Fitting a minibinder to a greasy, lysine-rimmed site on a PqqD family protein

The target, a PqqD family protein from Bacillota, poses a problem of mixed chemistry. Its site offers oily side chains, mostly on helices, interspersed with lysines and asparagines. A binder must cover the hydrocarbon without stranding polar groups that would otherwise be satisfied by water.

Target sequence: MNKKDNNLLEFIPYKNLSYISDREEDNNRITIIIKRNSKIDKIILKIFRKAHKELYVHLDEIGSFIWRNIDGKKTVLNLCEVFMREHNVEQSEAINRTVYFLKILKNNKFIKFTVNR

Starting binder, 75 residues: SEEDRRRIEAAYQFNRRAIAEFEAQGKLSPEKAAIWRAALDRLMGLLELMVNQLSPEEMLEKLRIFGEILKEEVN

Modelled complex:
Amino acid sequence: MNKKDNNLLEFIPYKNLSYISDREEDNNRITIIIKRNSKIDKIILKIFRKAHKELYVHLDEIGSFIWRNIDGKKTVLNLCEVFMREHNVEQSEAINRTVYFLKILKNNKFIKFTVNR
Amino acid sequence: SEEDRRRIEAAYQFNRRAIAEFEAQGKLSPEKAAIWRAALDRLMGLLELMVNQLSPEEMLEKLRIFGEILKEEVN
Repeated sequence: MNKKDNNLLEFIPYKNLSYISDREEDNNRITIIIKRNSKIDKIILKIFRKAHKELYVHLDEIGSFIWRNIDGKKTVLNLCEVFMREHNVEQSEAINRTVYFLKILKNNKFIKFTVNR
Repeated sequence: SEEDRRRIEAAYQFNRRAIAEFEAQGKLSPEKAAIWRAALDRLMGLLELMVNQLSPEEMLEKLRIFGEILKEEVN
């Protein structure tokens, strides 16, 4: 973990619902649905060849758990704490996995961050 | 596996270099090159999120298709 990750711990993630929607599947897993058609999205859809207008991202059990807990109120640190408690993992592991996952979500525009002031 | 990760990273770097070369040759404007870099990075993030949906071979195929589409753009 580095200094940038520590600063991130104070941020509050929230779902970017203008760009995606989500749904819960029968197996307690989350599917993220990308609906926007930017220039970048058009390139991505062409790569998947069978892509309809929408791309479906099926999160695994741990990703679904973290995603479900993103409520626009919990800080990144709060998410790490919830993950530690539920999955009985060490703090460093919880931080590393949660921060890594959130960075991927941010880079794909599935979430945004704000600071509670 | 470790070999699969190396192959995927190599495919990523190959595409990264291709974008840079097309930009240097004037075949992609800086604006277009930025779009294609962003698309490549977004693809990598999606592939990582989809590790339970896609085999390593399928991931490599998506990266190969990226290269094909990029070549079509510059031709």

The binder meets the site mainly through its second and third helices and the loop between them. All structures and outcomes here are computed, and none has been confirmed by experiment. Each candidate is built on the baseline, the best design so far, and compared with it. Target residues are always marked as such, and all others belong to the binder.

The first candidate makes I65S and I69V on the third helix, where both isoleucines lie against target I47 and I69 also meets target K46. Under this variant, interaction with the target is predicted to be essentially unaffected, so the baseline stays. S65 only grazes target I47 and R49, while V69 keeps target K46 alone. Full isoleucine bulk seems dispensable here.

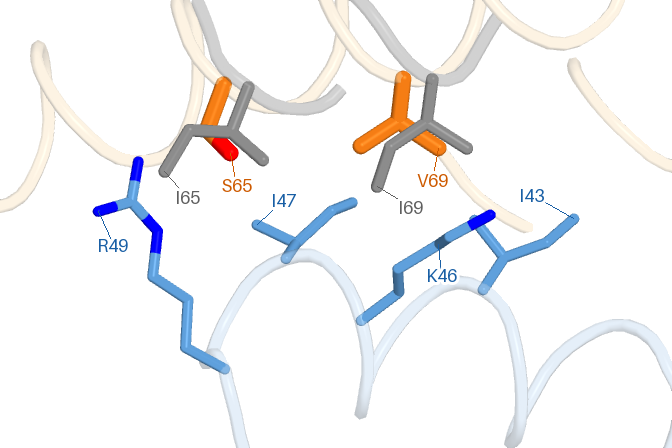
I65S and I69V beside target I43, K46, I47 and R49, with old side chains in gray, new ones in orange and target residues in blue. These views use one predicted model apiece and draw its polar contacts as dashes; some don't hold up in repeat predictions, and the text doesn't count them.

Next come L46F and E48K on the second helix. L46 rests on target N108, and E48 hydrogen-bonds to target Y100 and touches target I104. Our model suggests that the pair has little effect on recognition, and neither is kept. F46 reaches a hydrophobic cluster including target I34, I44, V57 and F110, but K48 loses target Y100. A gain and a loss may be cancelling.

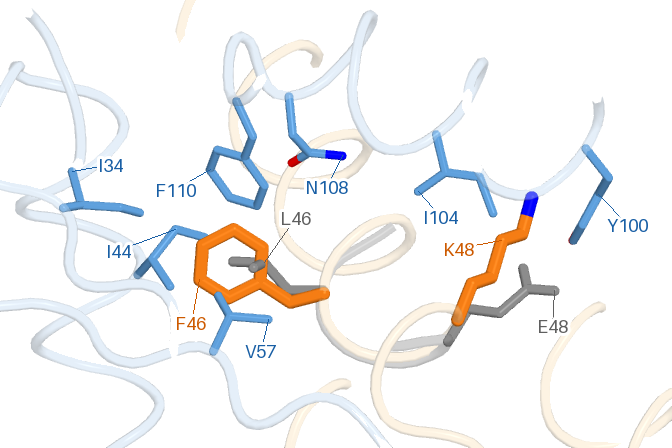
L46F and E48K with target I34, I44, V57, Y100, I104, N108 and F110.

R64E and I65D put acids on the third helix, where R64 sits near the like charge of target R49 and I65 contacts target I47. Given these edits, the candidate is expected to roughly equal the baseline, which stands. E64 makes no lasting contact, and D65 forms a salt bridge with target R49. An exposed ion pair competes with water, so it may only repay the lost packing.

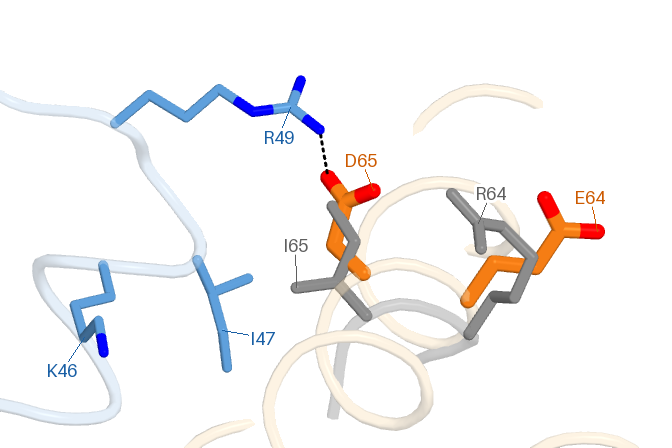
R64E and I65D near target K46, I47 and R49.

E31I and E68A remove two acids. E31, on the second helix, just brushes target K39, and E68, on the third, has no steady partner. The predicted interaction is much the same, and the edits are dropped. Neither new residue engages the target, which probably explains the indifference.

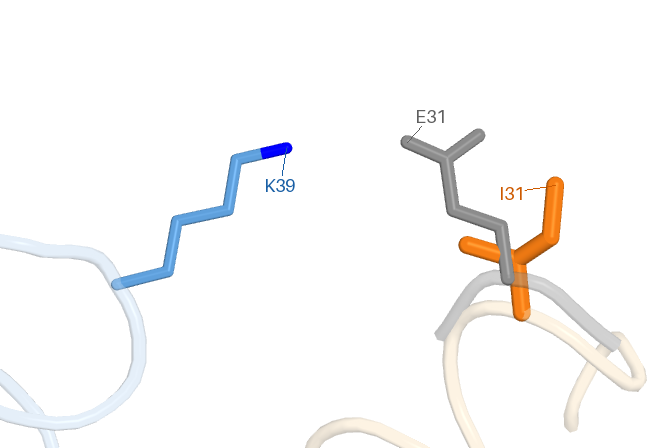
E31I beside target K39.

G45P replaces a second-helix glycine that skims target I104 and N108, while I65N replaces the isoleucine on target I47. Our model suggests that this pair enhances recognition, and it becomes the baseline. P45 lies against target N107 and makes a backbone hydrogen bond to target N108. N65 keeps touching target I47 while hydrogen-bonding to its backbone and to target R49. Proline may fix a useful local shape, and an amide can both donate and accept hydrogen bonds, but the two contributions cannot be separated.

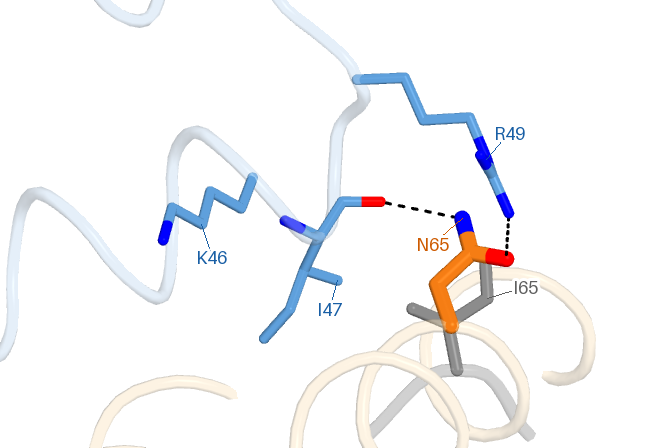
I65N with target K46, I47 and R49.

Q53E changes a loop glutamine that touches target H58 and hydrogen-bonds to its backbone. It comes with K71Q, at a third-helix position with no steady contact. This candidate is expected to fall short of the baseline and is set aside. E53 still touches target H58 but loses the hydrogen bond, and Q71 stays clear. The missing bond is a possible cause, although either edit could be responsible.

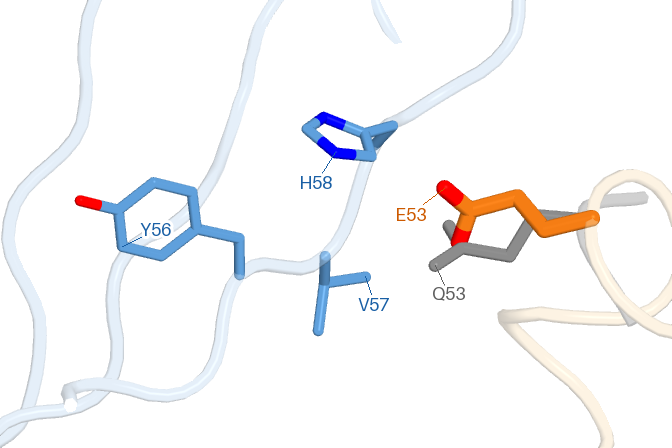
Q53E next to target Y56, V57 and H58.

W36F shrinks a second-helix ring lying on target I43, and N65I undoes the asparagine bonded to target I47 and R49. Under this variant, the modelled interaction is disfavoured, so the baseline holds. F36 still meets target I43 and I65 still meets target I47, but the hydrogen bonds from position 65 vanish. That supports a role for the amide, though the smaller ring may also cost something.

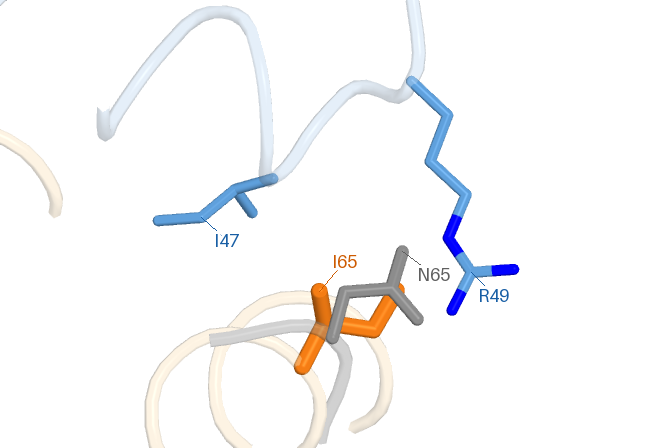
N65I beside target I47 and R49.

R42A and P45V both fall on the second helix. R42 hydrogen-bonds to target Y19 and N108 and stretches across target I40 and I44, while P45 meets target N107 and N108. Our model suggests that the pair severely hinders recognition, and it is discarded. V45 preserves the backbone bond and its neighbours, whereas A42 keeps only faint contacts. The arginine is the likelier loss, since it supplies both a long hydrocarbon stem and a hydrogen-bonding tip.

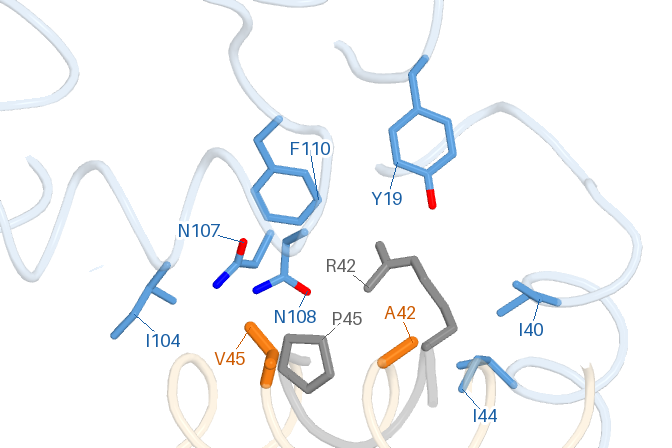
R42A and P45V among target Y19, I40, I44, I104, N107, N108 and F110.

Q53E returns at the loop contact with target H58, now with K62F, which replaces a third-helix lysine lying on target I47 and F48. Given these edits, the candidate is expected to surpass the baseline by a wide margin, and both are carried forward. F62 keeps those partners and extends to target A51 and K53. This time E53 retains the backbone hydrogen bond, and E58 gains a salt bridge to target K53. An aromatic ring should suit this oily patch better than a charged amine. Since Q53E also appeared in a losing pair, F62 is the probable driver, though it is never tested alone.

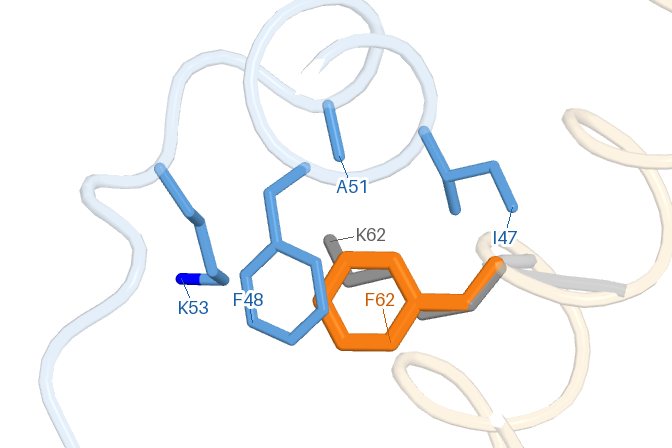
K62F against target I47, F48, A51 and K53.

R42Y and I69Y introduce two tyrosines. R42 is bonded to target Y19 and N108, and I69 now lies on target K46, I47 and K50. Predicted interaction is strongly disfavoured, and the baseline is unchanged. The model cannot place this binder reliably, so there are no new contacts to read. A rigid ring may fail to mimic arginine at 42, or may crowd position 69.

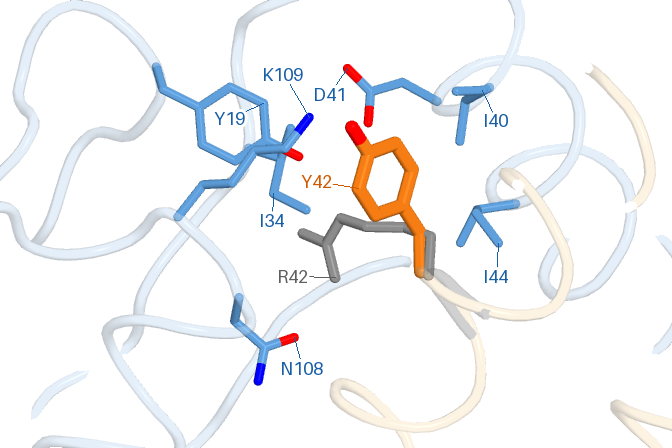
R42Y, laid onto the earlier design's pose, with target Y19, I34, I40, D41, I44, N108 and K109.

V51K and N52H alter the loop, where V51 has no steady partner and N52 hydrogen-bonds to target D60. Our model suggests that the edits enhance recognition, and they enter the baseline. H52 leans on target D60 and hydrogen-bonds to the backbone of target H58, while K51 merely brushes target Y100. R42 also trades its bonds to target N108 for a salt bridge with target D41. Histidine may anchor the loop more firmly, but its share of the gain is uncertain.

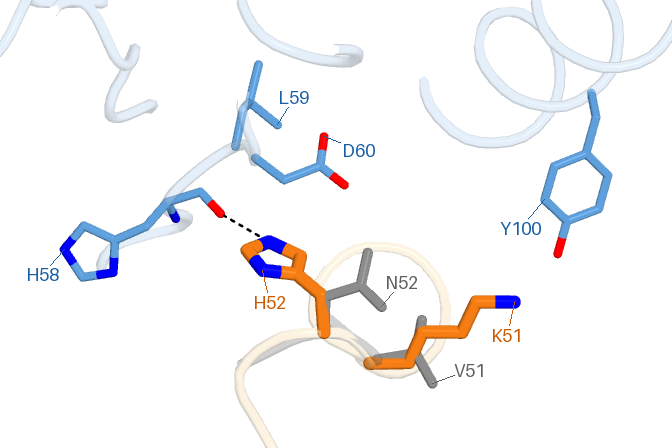
V51K and N52H with target H58, L59, D60 and Y100.

L43I changes a second-helix leucine now in light contact with target I44, I47 and F48, and K51E reverses the charge near target Y100. The candidate is expected to about match the baseline and is not adopted. I43 settles on target I47, and E51 makes no stable contact. The charge at 51 appears to matter little.

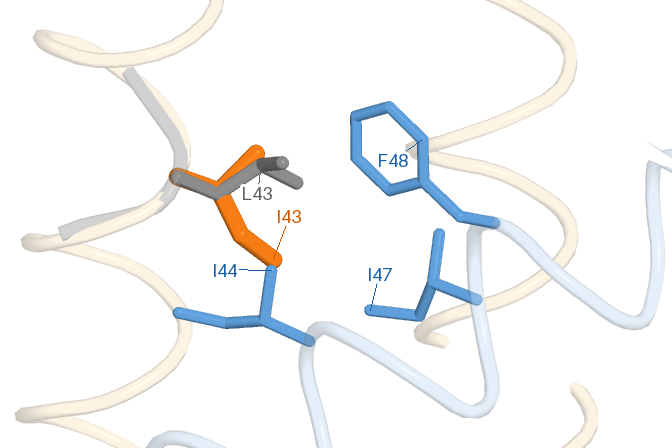
L43I beside target I44, I47 and F48.

E58Q and E68Y remove third-helix acids that now form salt bridges with target K53 and K50, respectively. Under this variant, the modelled interaction is about the same, so the baseline remains. Both new side chains still lie against their lysines without pairing charges. These bridges seem replaceable, perhaps because water weakens them.

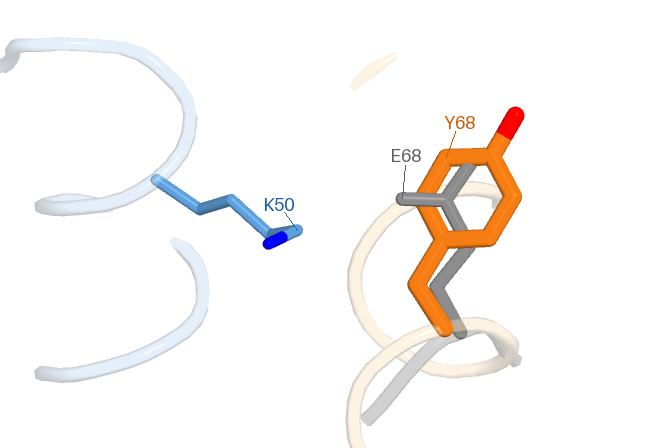
E68Y next to target K50.

A38E adds an acid where a second-helix alanine meets target I40, and I69R adds a base where isoleucine meets target K46, I47 and K50. Our model suggests that recognition is greatly hindered, and neither edit is retained. E38 still touches target I40, while R69 loses its packing and approaches target R49. Charge against hydrocarbon and repulsion between arginines are both plausible penalties.

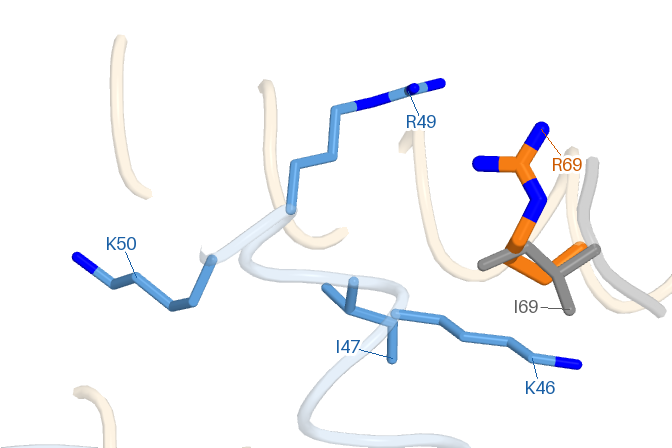
I69R among target K46, I47, R49 and K50.

M50G strips a second-helix side chain that lies on target F48 and V57, and E58H replaces the acid paired with target K53. Given these edits, the candidate is expected to fall far below the baseline, which is kept. No trustworthy pose emerges. Because glutamine was tolerated at 58, suspicion falls on glycine, which removes hydrophobic cover and can loosen a helix, though histidine is not cleared.

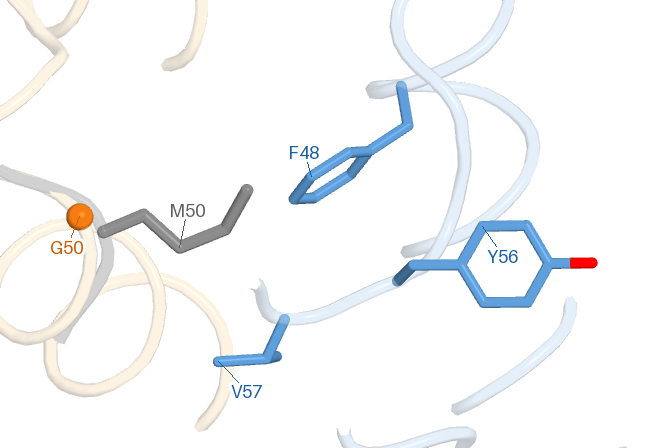
M50G with target F48, Y56 and V57.

K51L replaces the loop lysine skimming target Y100, and E61Q neutralizes a third-helix acid touching target A51. Predicted interaction is largely unaffected, and the baseline stays. Neither new residue holds a contact, while R42 swings from target D41 back to target N108. Both edited positions look peripheral, and the arginine seems able to use either partner.

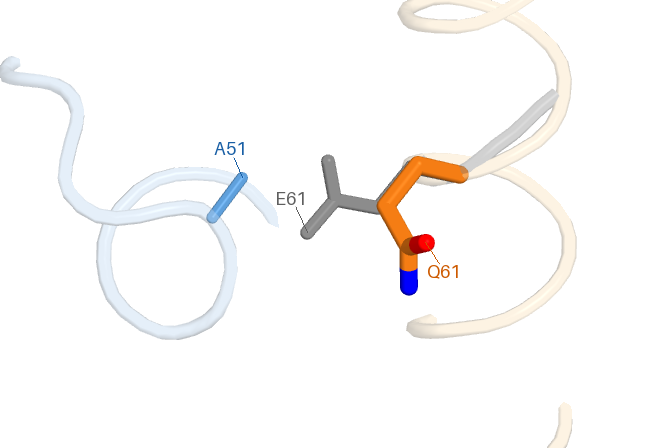
E61Q beside target A51.

The best design carries G45P, V51K, N52H, Q53E, K62F and I65N. It has a confidently modelled interface and is predicted to bind far better than the start.

Final sequence: SEEDRRRIEAAYQFNRRAIAEFEAQGKLSPEKAAIWRAALDRLMPLLELMKHELSPEEMLEFLRNFGEILKEEVN

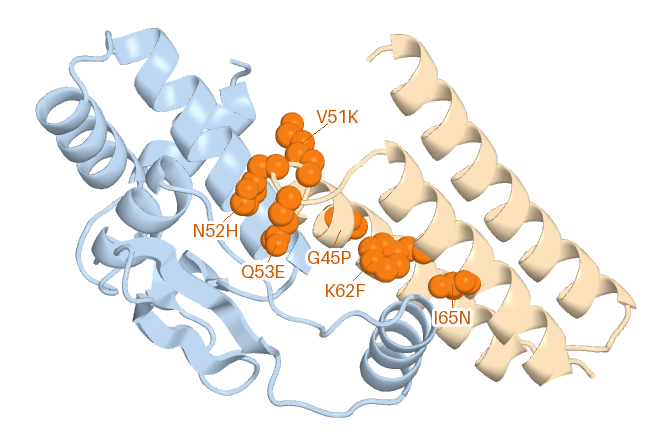
The whole final complex, with the target in pale blue, the binder in pale orange and side chains that differ from the start as orange spheres.

For this target, the predictions favour a hydrophobic centre edged with well-placed hydrogen bonds, though paired edits leave individual credit uncertain. The centre uses an aromatic ring at 62 over target I47 and F48, methionine at 50 on target F48 and V57, and a compact aliphatic residue at 69. L49, never edited, nestles among target V57, L59, F101, I104, L105 and F110.

Around that centre, the predictions favour arginine at 42 reaching target Y19, proline at 45 beside target N107 and N108, asparagine at 65 bonding to the backbone of target I47, and loop residues at 52 and 53 that bond to the backbone of target H58. Position 51 is permissive, and the salt bridges to target R49, K50 and K53 appear optional. The changes to avoid are those found in the largest predicted losses: replacing R42, cutting M50 down to glycine, placing tyrosine or arginine at 69, and putting an acid at 38 against target I40.